# A nanobody against an archaeal NusA-like factor

The binder covered a mostly helical surface of an archaeal NusA-like transcription termination signal-binding factor, where small hydrophobic and polar side chains lay between positively charged ones. The binder was a 118-residue nanobody, numbered sequentially rather than by an antibody scheme.

Target sequence: MVRIKLDTDSLRFVGLFESVTGARVKDCIVGNNKIIFVVEEGQAGLAIGRRGSNIVALQNKLNKKVEVIEFSQDPVKFASNIFHPAKLGRSYVSTDSSGNSILHLSPESDKGLVKSKFKYATQLIKRYHNITIVRLT

Starting nanobody: QVQLVQSGGGLVQAGGSLRLSCAASVRNFKILLMGWYRQAPGKQRELVADILKNGIAYYADSGKGRFTISRDNAKNTVYLQMNRLKPEDTAVYYCHAFLKKDGPESAWGQGTQVTVSS

Co-folded model of the target and the binder:
């Protein structure tokens, strides 16, 4: 089980987010100008709210960009959620002869966006899935 | 159907202390969080501190270590204890409530002047 390391700021962000949205937070990543909330599977719509109203209100209150990523037990689906709105084509997990689990991603659109997110997407995928290597093809 | 009534404030010498109080009277709203903002002349309104219903507090850097926010859930009241006040703390202080009825909304108190003389 991976646990969030929560400082005072992260606890406040999660508490406010869950109170506003009703969605359950799995992870909270705080950047310079952005907060990323990873929400439990099935809860992205609840988190975003009608016409994005929850996100707009949270951004205004926190004076930061707010991004929502839906967790998935499927590492391919989780990657797709992270890279939204970019489309991933044929993506799959393989195992090499050394026992490494490799997630293969094949971007079909917005390749610049995919490249810009790749480092933090890899960190998120490895945190929640038994994936050793993430590859773009 | 939301009213935030502030009390406290005034003139104090540098190094002194003040306590601000804000009582919320709400009907048909759920209070998500309450706190304090301030606005100095010519500057934008900025967050000072806020506190969730469960007691988790946040402090902006400007008051960290000197200000303490607390709340009384039974009275829907929040307090800001401001110690070691500086002339830079001179501003109008506004109580803020972050509320939910259908979607999230803000409500504001009337403001109270805090003036810190050197």
């Amino acid at each position: 089980m991976v646990r969030i390391k929560l400082d005072t700021d992260s606890l406040r962000f999660v508490g406010l987010f869950e109170s506003v949205t009703g969605a359950r937070v799995k992870d909270c990543i705080v950047g310079n100008n952005k907060i990323i909330f990873v929400v439990e599977e099935g809860q992205a719509g609840l988190a975003i709210g009608r016409r994005g109203s929850n996100i707009v209100a949270l951004q205004n209150k926190l004076n930061k960009k707010v991004e929502v990523i839906e967790f998935s037990q499927d590492p391919v689906k989780f990657a797709s959620n992270i890279f939204h709105p970019a489309k991933l084509g044929r993506s799959y997990v393989s195992t090499d002869s050394s026992g490494n689990s490799i997630l293969h991603l094949s971007p079909e659109s917005d390749k610049g966006l995919v490249k810009s997110k790749f480092k933090y997407a890899t960190q998120l995928i490895k945190r929640y899935h038994n994936i050793t290597i993430v590859r773009l093809t | 159907q939301v009213q935030l009534v502030q009390s406290g404030g005034g003139l104090v010498q540098a190094g002194g202390s003040l306590r601000l109080s804000c009582a919320a009277s709400v009907r048909n709203f759920k209070i998500l969080l309450m706190g304090w903002y301030r606005q100095a002349p010519g500057k934008q309104r900025e967050l000072v501190a806020d506190i969730l219903k469960n007691g988790i507090a946040y402090y902006a850097d400007s008051g960290k270590g000197r200000f303490t926010i607390s709340r009384d859930n039974a009275k829907n009241t929040v307090y800001l204890q401001m110690n070691r006040l500086k002339p830079e703390d001179t501003a109008v202080y506004y109580c803020h409530a972050f509320l939910k009825k259908d979607g999230p909304e803000s409500a504001w108190g009337q403001g109270t002047q805090v003036t810190v003389s050197s």

One helical stretch of the target contributed L11, R12, G15, L16, S19 and V20. Another contributed S53, N54, A57 and K61, with R50 in a nearby loop. All structures and binding outcomes here were predicted by a model, and none was measured. In each round, a script made substitutions in the parent, meaning the best design up to that point.

## CDR3 and CDR2 against the helices

Round 1 made F98L and G103A in CDR3. F98 had rested against target L16, V20, A57 and K61, while G103 had no stable contact. By the model, the variant was more likely to bind, and it became the parent. L98 only grazed target L16 and V20, A103 brushed target S53, and binder P104 gained packing on S53. A smaller residue at 98 may have let the loop settle better, or alanine may have stiffened it.

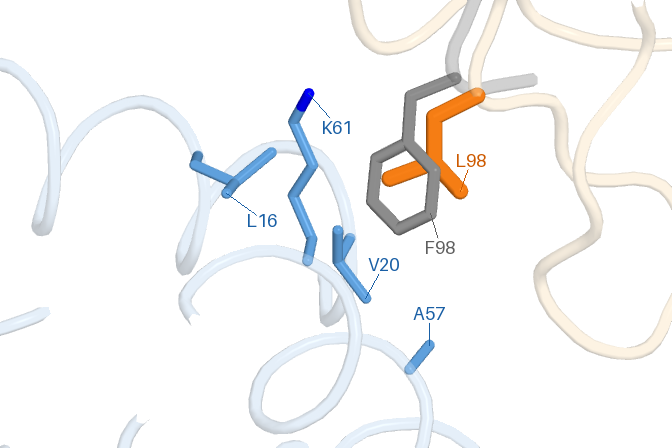
F98L beside target L16, V20, A57 and K61, with the old side chain in gray, the new one in orange and target residues in blue. Each close-up shows one of several predicted models, with close polar atoms joined by dashes; the description keeps to bonds found in a majority of the models.

Round 2 introduced I56L and A57P in CDR2. I56 had packed against target L11 and R12, and binder A57 had no lasting contact. Binding became more likely in the model, and both were kept. L56 packed on L11 alone, P57 stayed off the target, and binder L32 gained a backbone hydrogen bond to target S19. Proline may have steadied the loop, but the local contacts did not explain the gain.

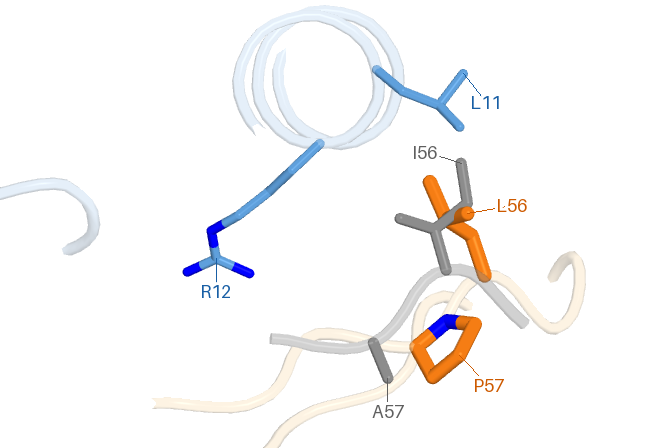
I56L and A57P near target L11 and R12.

Round 3 tried L98F and A103G, restoring the starting residues. L98 had lightly touched target L16 and V20, and A103 had grazed S53. The model rated this variant far less likely to bind. F98 recovered its broad packing, G103 lost contact and binder P104 picked up target V20. However, two hydrogen bonds disappeared, from the binder's L32 backbone to target S19 and from binder K100 to target N54. The extra packing seemingly came at the expense of neighbouring polar contacts.

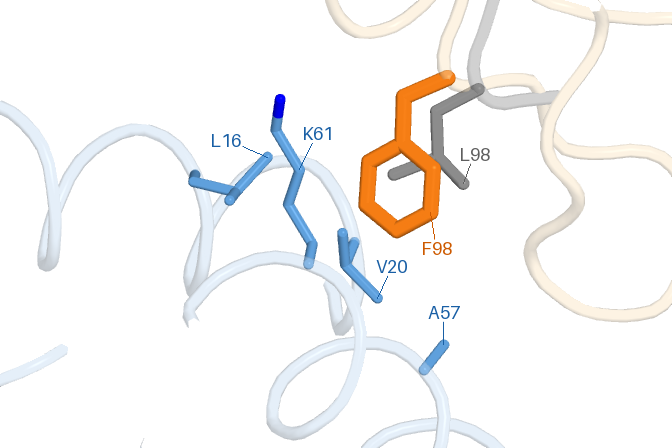
L98F with target L16, V20, A57 and K61.

## CDR1 and CDR3 around target V20

Round 4 combined K30R, L32V, K100Y and E105V. L32 had packed on target V20 and bonded through its backbone to S19, while K100 had hydrogen-bonded to target N54 and the V20 backbone. Neither K30 nor E105 had a steady contact. This design was predicted to be more likely to bind and became the parent.

R30 hydrogen-bonded to the backbone of target S19 and V20, and V32 packed on both. Y100 lay against target V20 and N54 while keeping a hydrogen bond to N54, and V105 stayed clear. Arginine can donate several hydrogen bonds, and tyrosine offers both a packing surface and a polar group. Either could have helped, but no substitution was isolated.

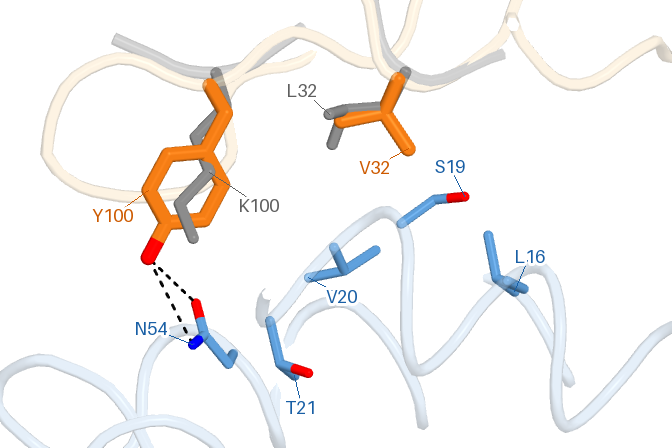
K100Y and L32V beside target L16, S19, V20, T21 and N54.

## The target's basic residues

Round 5 made R30T, D50S, L52P and D102L. R30 had bonded to the target's S19 and V20 backbone, and L52 had packed on target G15 and L16. Binder D50 had formed salt bridges with target R12 and K61, and D102 with target R50. The variant was far less likely to bind, by the model, which could not place it reliably. Removing two acids that faced positive charges was a plausible cause, though the other changes could also have contributed.

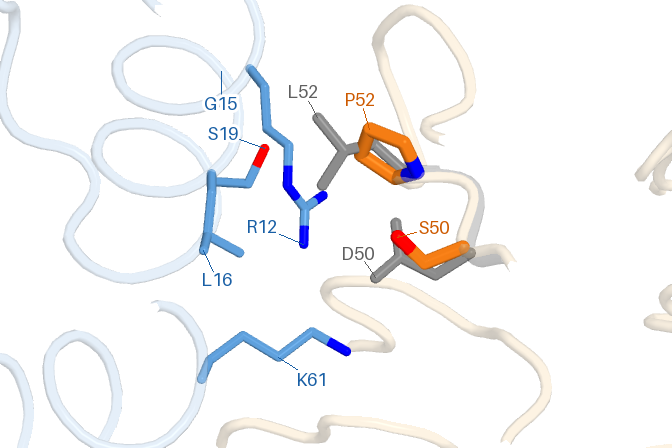
L52P and D50S laid onto the parent's pose, near target R12, G15, L16, S19 and K61.

Round 6 paired D50E with Y58R. D50 had bridged target R12 and K61, and Y58 had leaned on R12. The modelled likelihood of binding fell sharply, and no dependable pose emerged. Glutamate kept the charge but may have been too long for the site, while the new arginine may have been repelled by target R12.

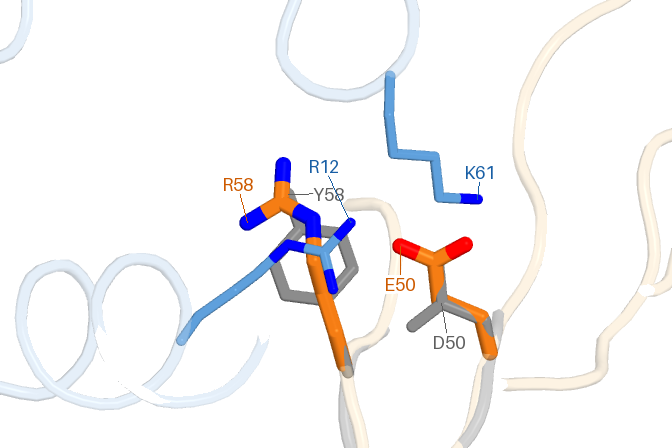
Y58R and D50E overlaid on the parent's pose at target R12 and K61.

Round 7 brought L33I, Y58Q, Y100A and D102E. L33 had packed on target K61 and Y58 on R12. Y100 had engaged target V20 and N54, and D102 had paired with target R50. The model found the result much less likely to bind. I33, Q58 and E102 kept their partners, and binder L52 and L56 gained packing on target R12 and L11, respectively. A100, however, only skimmed V20 and lost N54, making the missing tyrosine the most evident suspect.

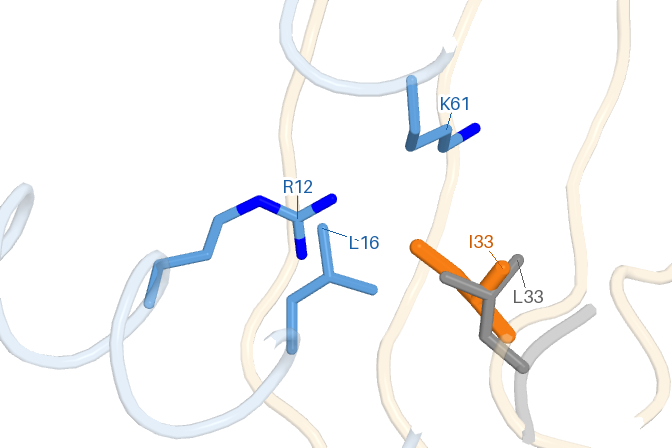
L33I among target R12, L16 and K61.

Round 8 tested H96V and D102P. H96 had just reached target K61, and D102 had held the salt bridge to target R50. Binding was far less likely by the model, and the placement was uncertain. Proline removed the charge and may also have bent CDR3, although the valine could not be excluded as a cause.

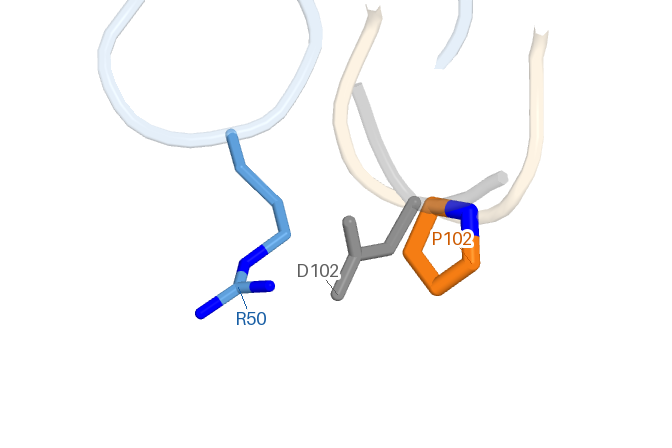
D102P set onto the parent's pose beside target R50.

## The patch from target G15 to V20

Round 9 made V32G and L98F. V32 had sat against target S19 and V20, with L98 lightly touching L16 and V20. The model judged binding much less likely and gave no trustworthy pose. Glycine removed a packing side chain. Phenylalanine at 98 had now featured in two large losses, suggesting crowding, though it was never tested alone.

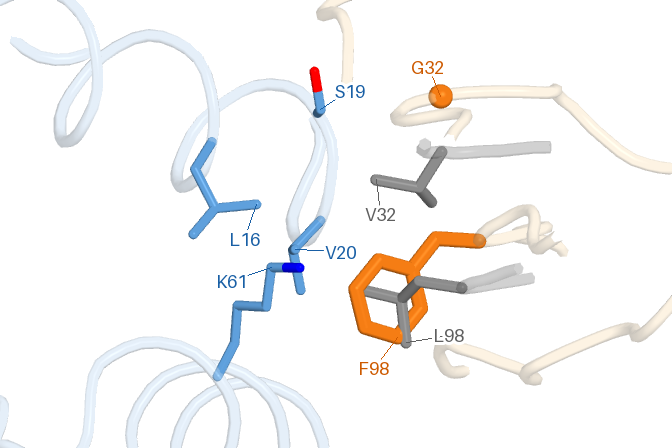
L98F and V32G near target L16, S19, V20 and K61.

Round 10 introduced L52T and Y100Q. L52 had covered target G15 and L16, and Y100 had packed on V20 and N54 and hydrogen-bonded to N54. This variant was less likely to bind, by the model. T52 merely brushed target S19. Q100 hydrogen-bonded to N54 and the V20 backbone but lacked the ring's packing, and binder R30 lost its bond to V20. Polar contacts apparently did not make up for the hydrophobic surface lost at the two sites.

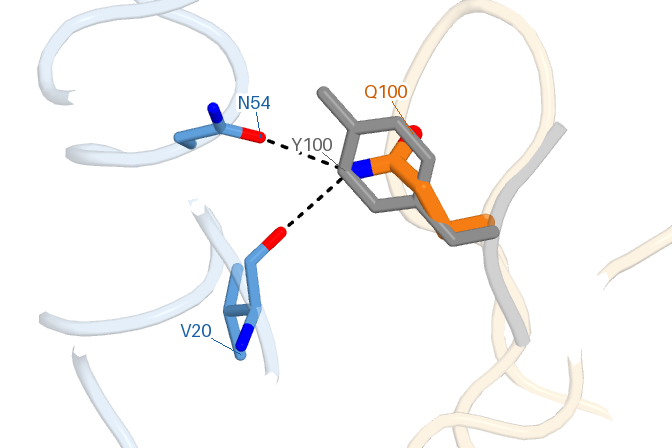
Y100Q with target V20 and N54.

Round 11 combined R30L, V32L, L56F and L98Y. R30 had bonded to the backbone of target S19 and V20, and V32 had packed on them. L56 had grazed target L11 and R12, and L98 had grazed L16 and V20. The predicted chance of binding dropped steeply, with no clear pose. Leucine at 32 had worked in earlier parents, so the loss of R30's hydrogen bonds or the added aromatic bulk seemed likelier causes.

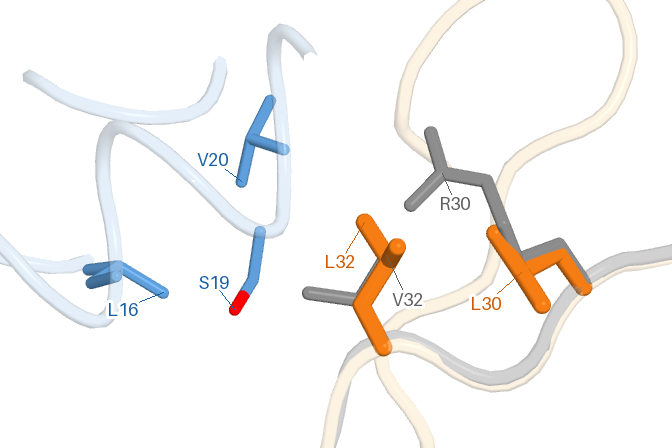
V32L and R30L superposed on the parent's pose at target L16, S19 and V20.

## CDR2 and the contacts near target N54

Round 12 tried D50P and Y100S. D50 had paired with target R12 and K61, while Y100 had contacted V20 and N54. The model made the variant far less likely to bind and did not settle on a pose. Proline could form neither salt bridge, and serine was probably too short to replace the tyrosine.

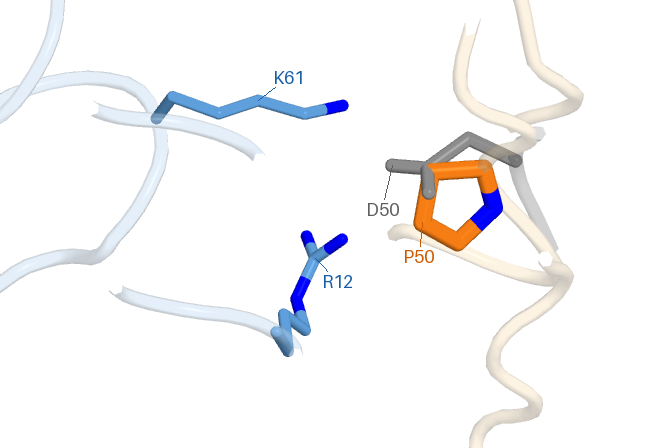
D50P laid onto the parent's pose by target R12 and K61.

Round 13 made D50W, L52P, Y58S and Y100P. The old residues had touched target R12 and K61, G15 and L16, R12, and V20 and N54, respectively. Modelled binding was again much less likely, without a reliable placement. A bulky neutral ring had replaced the acid, two tyrosines were gone, and the prolines may have distorted both loops.

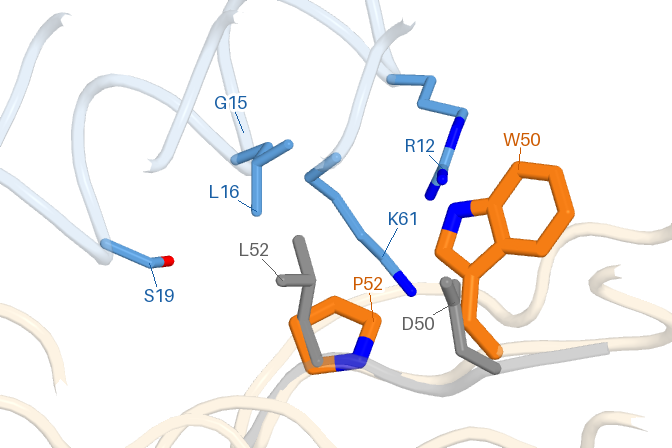
D50W and L52P overlaid on the parent's pose near target R12, G15, L16, S19 and K61.

Round 14 brought L33F, Y58R, Y100F and P104L. L33 had packed on target K61, Y58 on R12, and P104 on S53, N54 and A57. Y100 had packed on target V20 and hydrogen-bonded to N54. By the model, this design was far less likely to bind, and its pose was unresolved. Possible reasons included crowding, a positive charge beside R12, and the loss of tyrosine's hydroxyl.

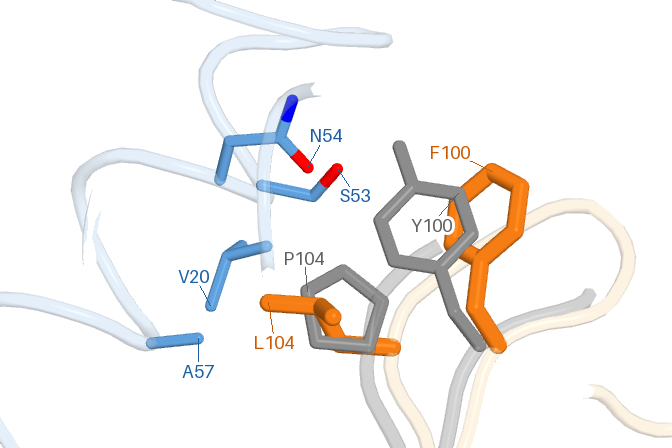
P104L and Y100F set onto the parent's pose at target V20, S53, N54 and A57.

Round 15 paired R30Y with P104L. R30 had bonded to the target's S19 and V20 backbone, and P104 had nestled against target S53, N54 and A57. The model considered binding far less likely and found no convincing pose. Tyrosine probably could not reproduce arginine's bonds, and leucine may have fitted poorly where proline had shaped the loop.

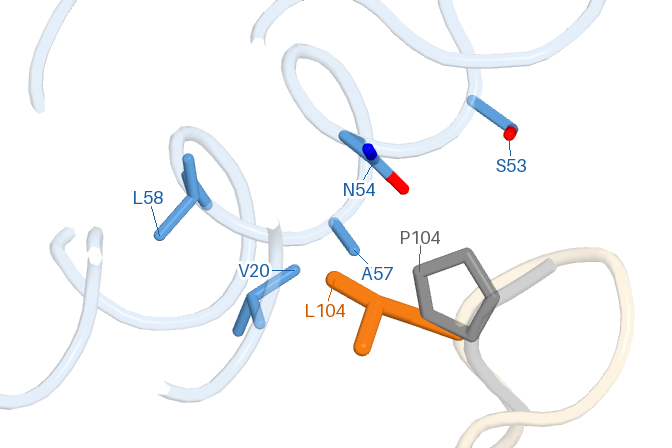
P104L superposed on the parent's pose beside target V20, S53, N54, A57 and L58.

## The resulting interface

The best design came from round 4 and carried K30R, L32V, I56L, A57P, F98L, K100Y, G103A and E105V. The model rated it far more likely to bind than the starting nanobody and predicted its interface with confidence.

Final nanobody: QVQLVQSGGGLVQAGGSLRLSCAASVRNFRIVLMGWYRQAPGKQRELVADILKNGLPYYADSGKGRFTISRDNAKNTVYLQMNRLKPEDTAVYYCHALLYKDAPVSAWGQGTQVTVSS

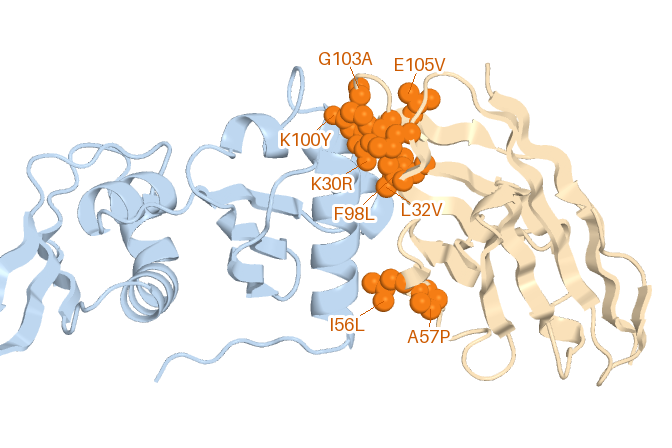
The final complex, with the target in pale blue, the binder in pale orange and side chains that differ from the start as orange spheres.

Because substitutions always came in groups, preferences at single positions remained inferences. The predictions favored acids facing the target's basic residues, with binder D50 between R12 and K61 and binder D102 at target R50. Binder L33 and Y37 also engaged K61, and Y58 packed on R12.

Across target G15 to V20, the predictions favored modest aliphatic side chains at binder positions 32, 52 and 98, with R30 donating hydrogen bonds to the target backbone. Near target N54, they favored tyrosine at binder 100 for both packing and hydrogen bonding, and a compact proline at 104. They argued against removing the acids, placing arginine at binder 58, shrinking Y100, putting an aromatic ring at 98, or introducing proline at existing contact positions.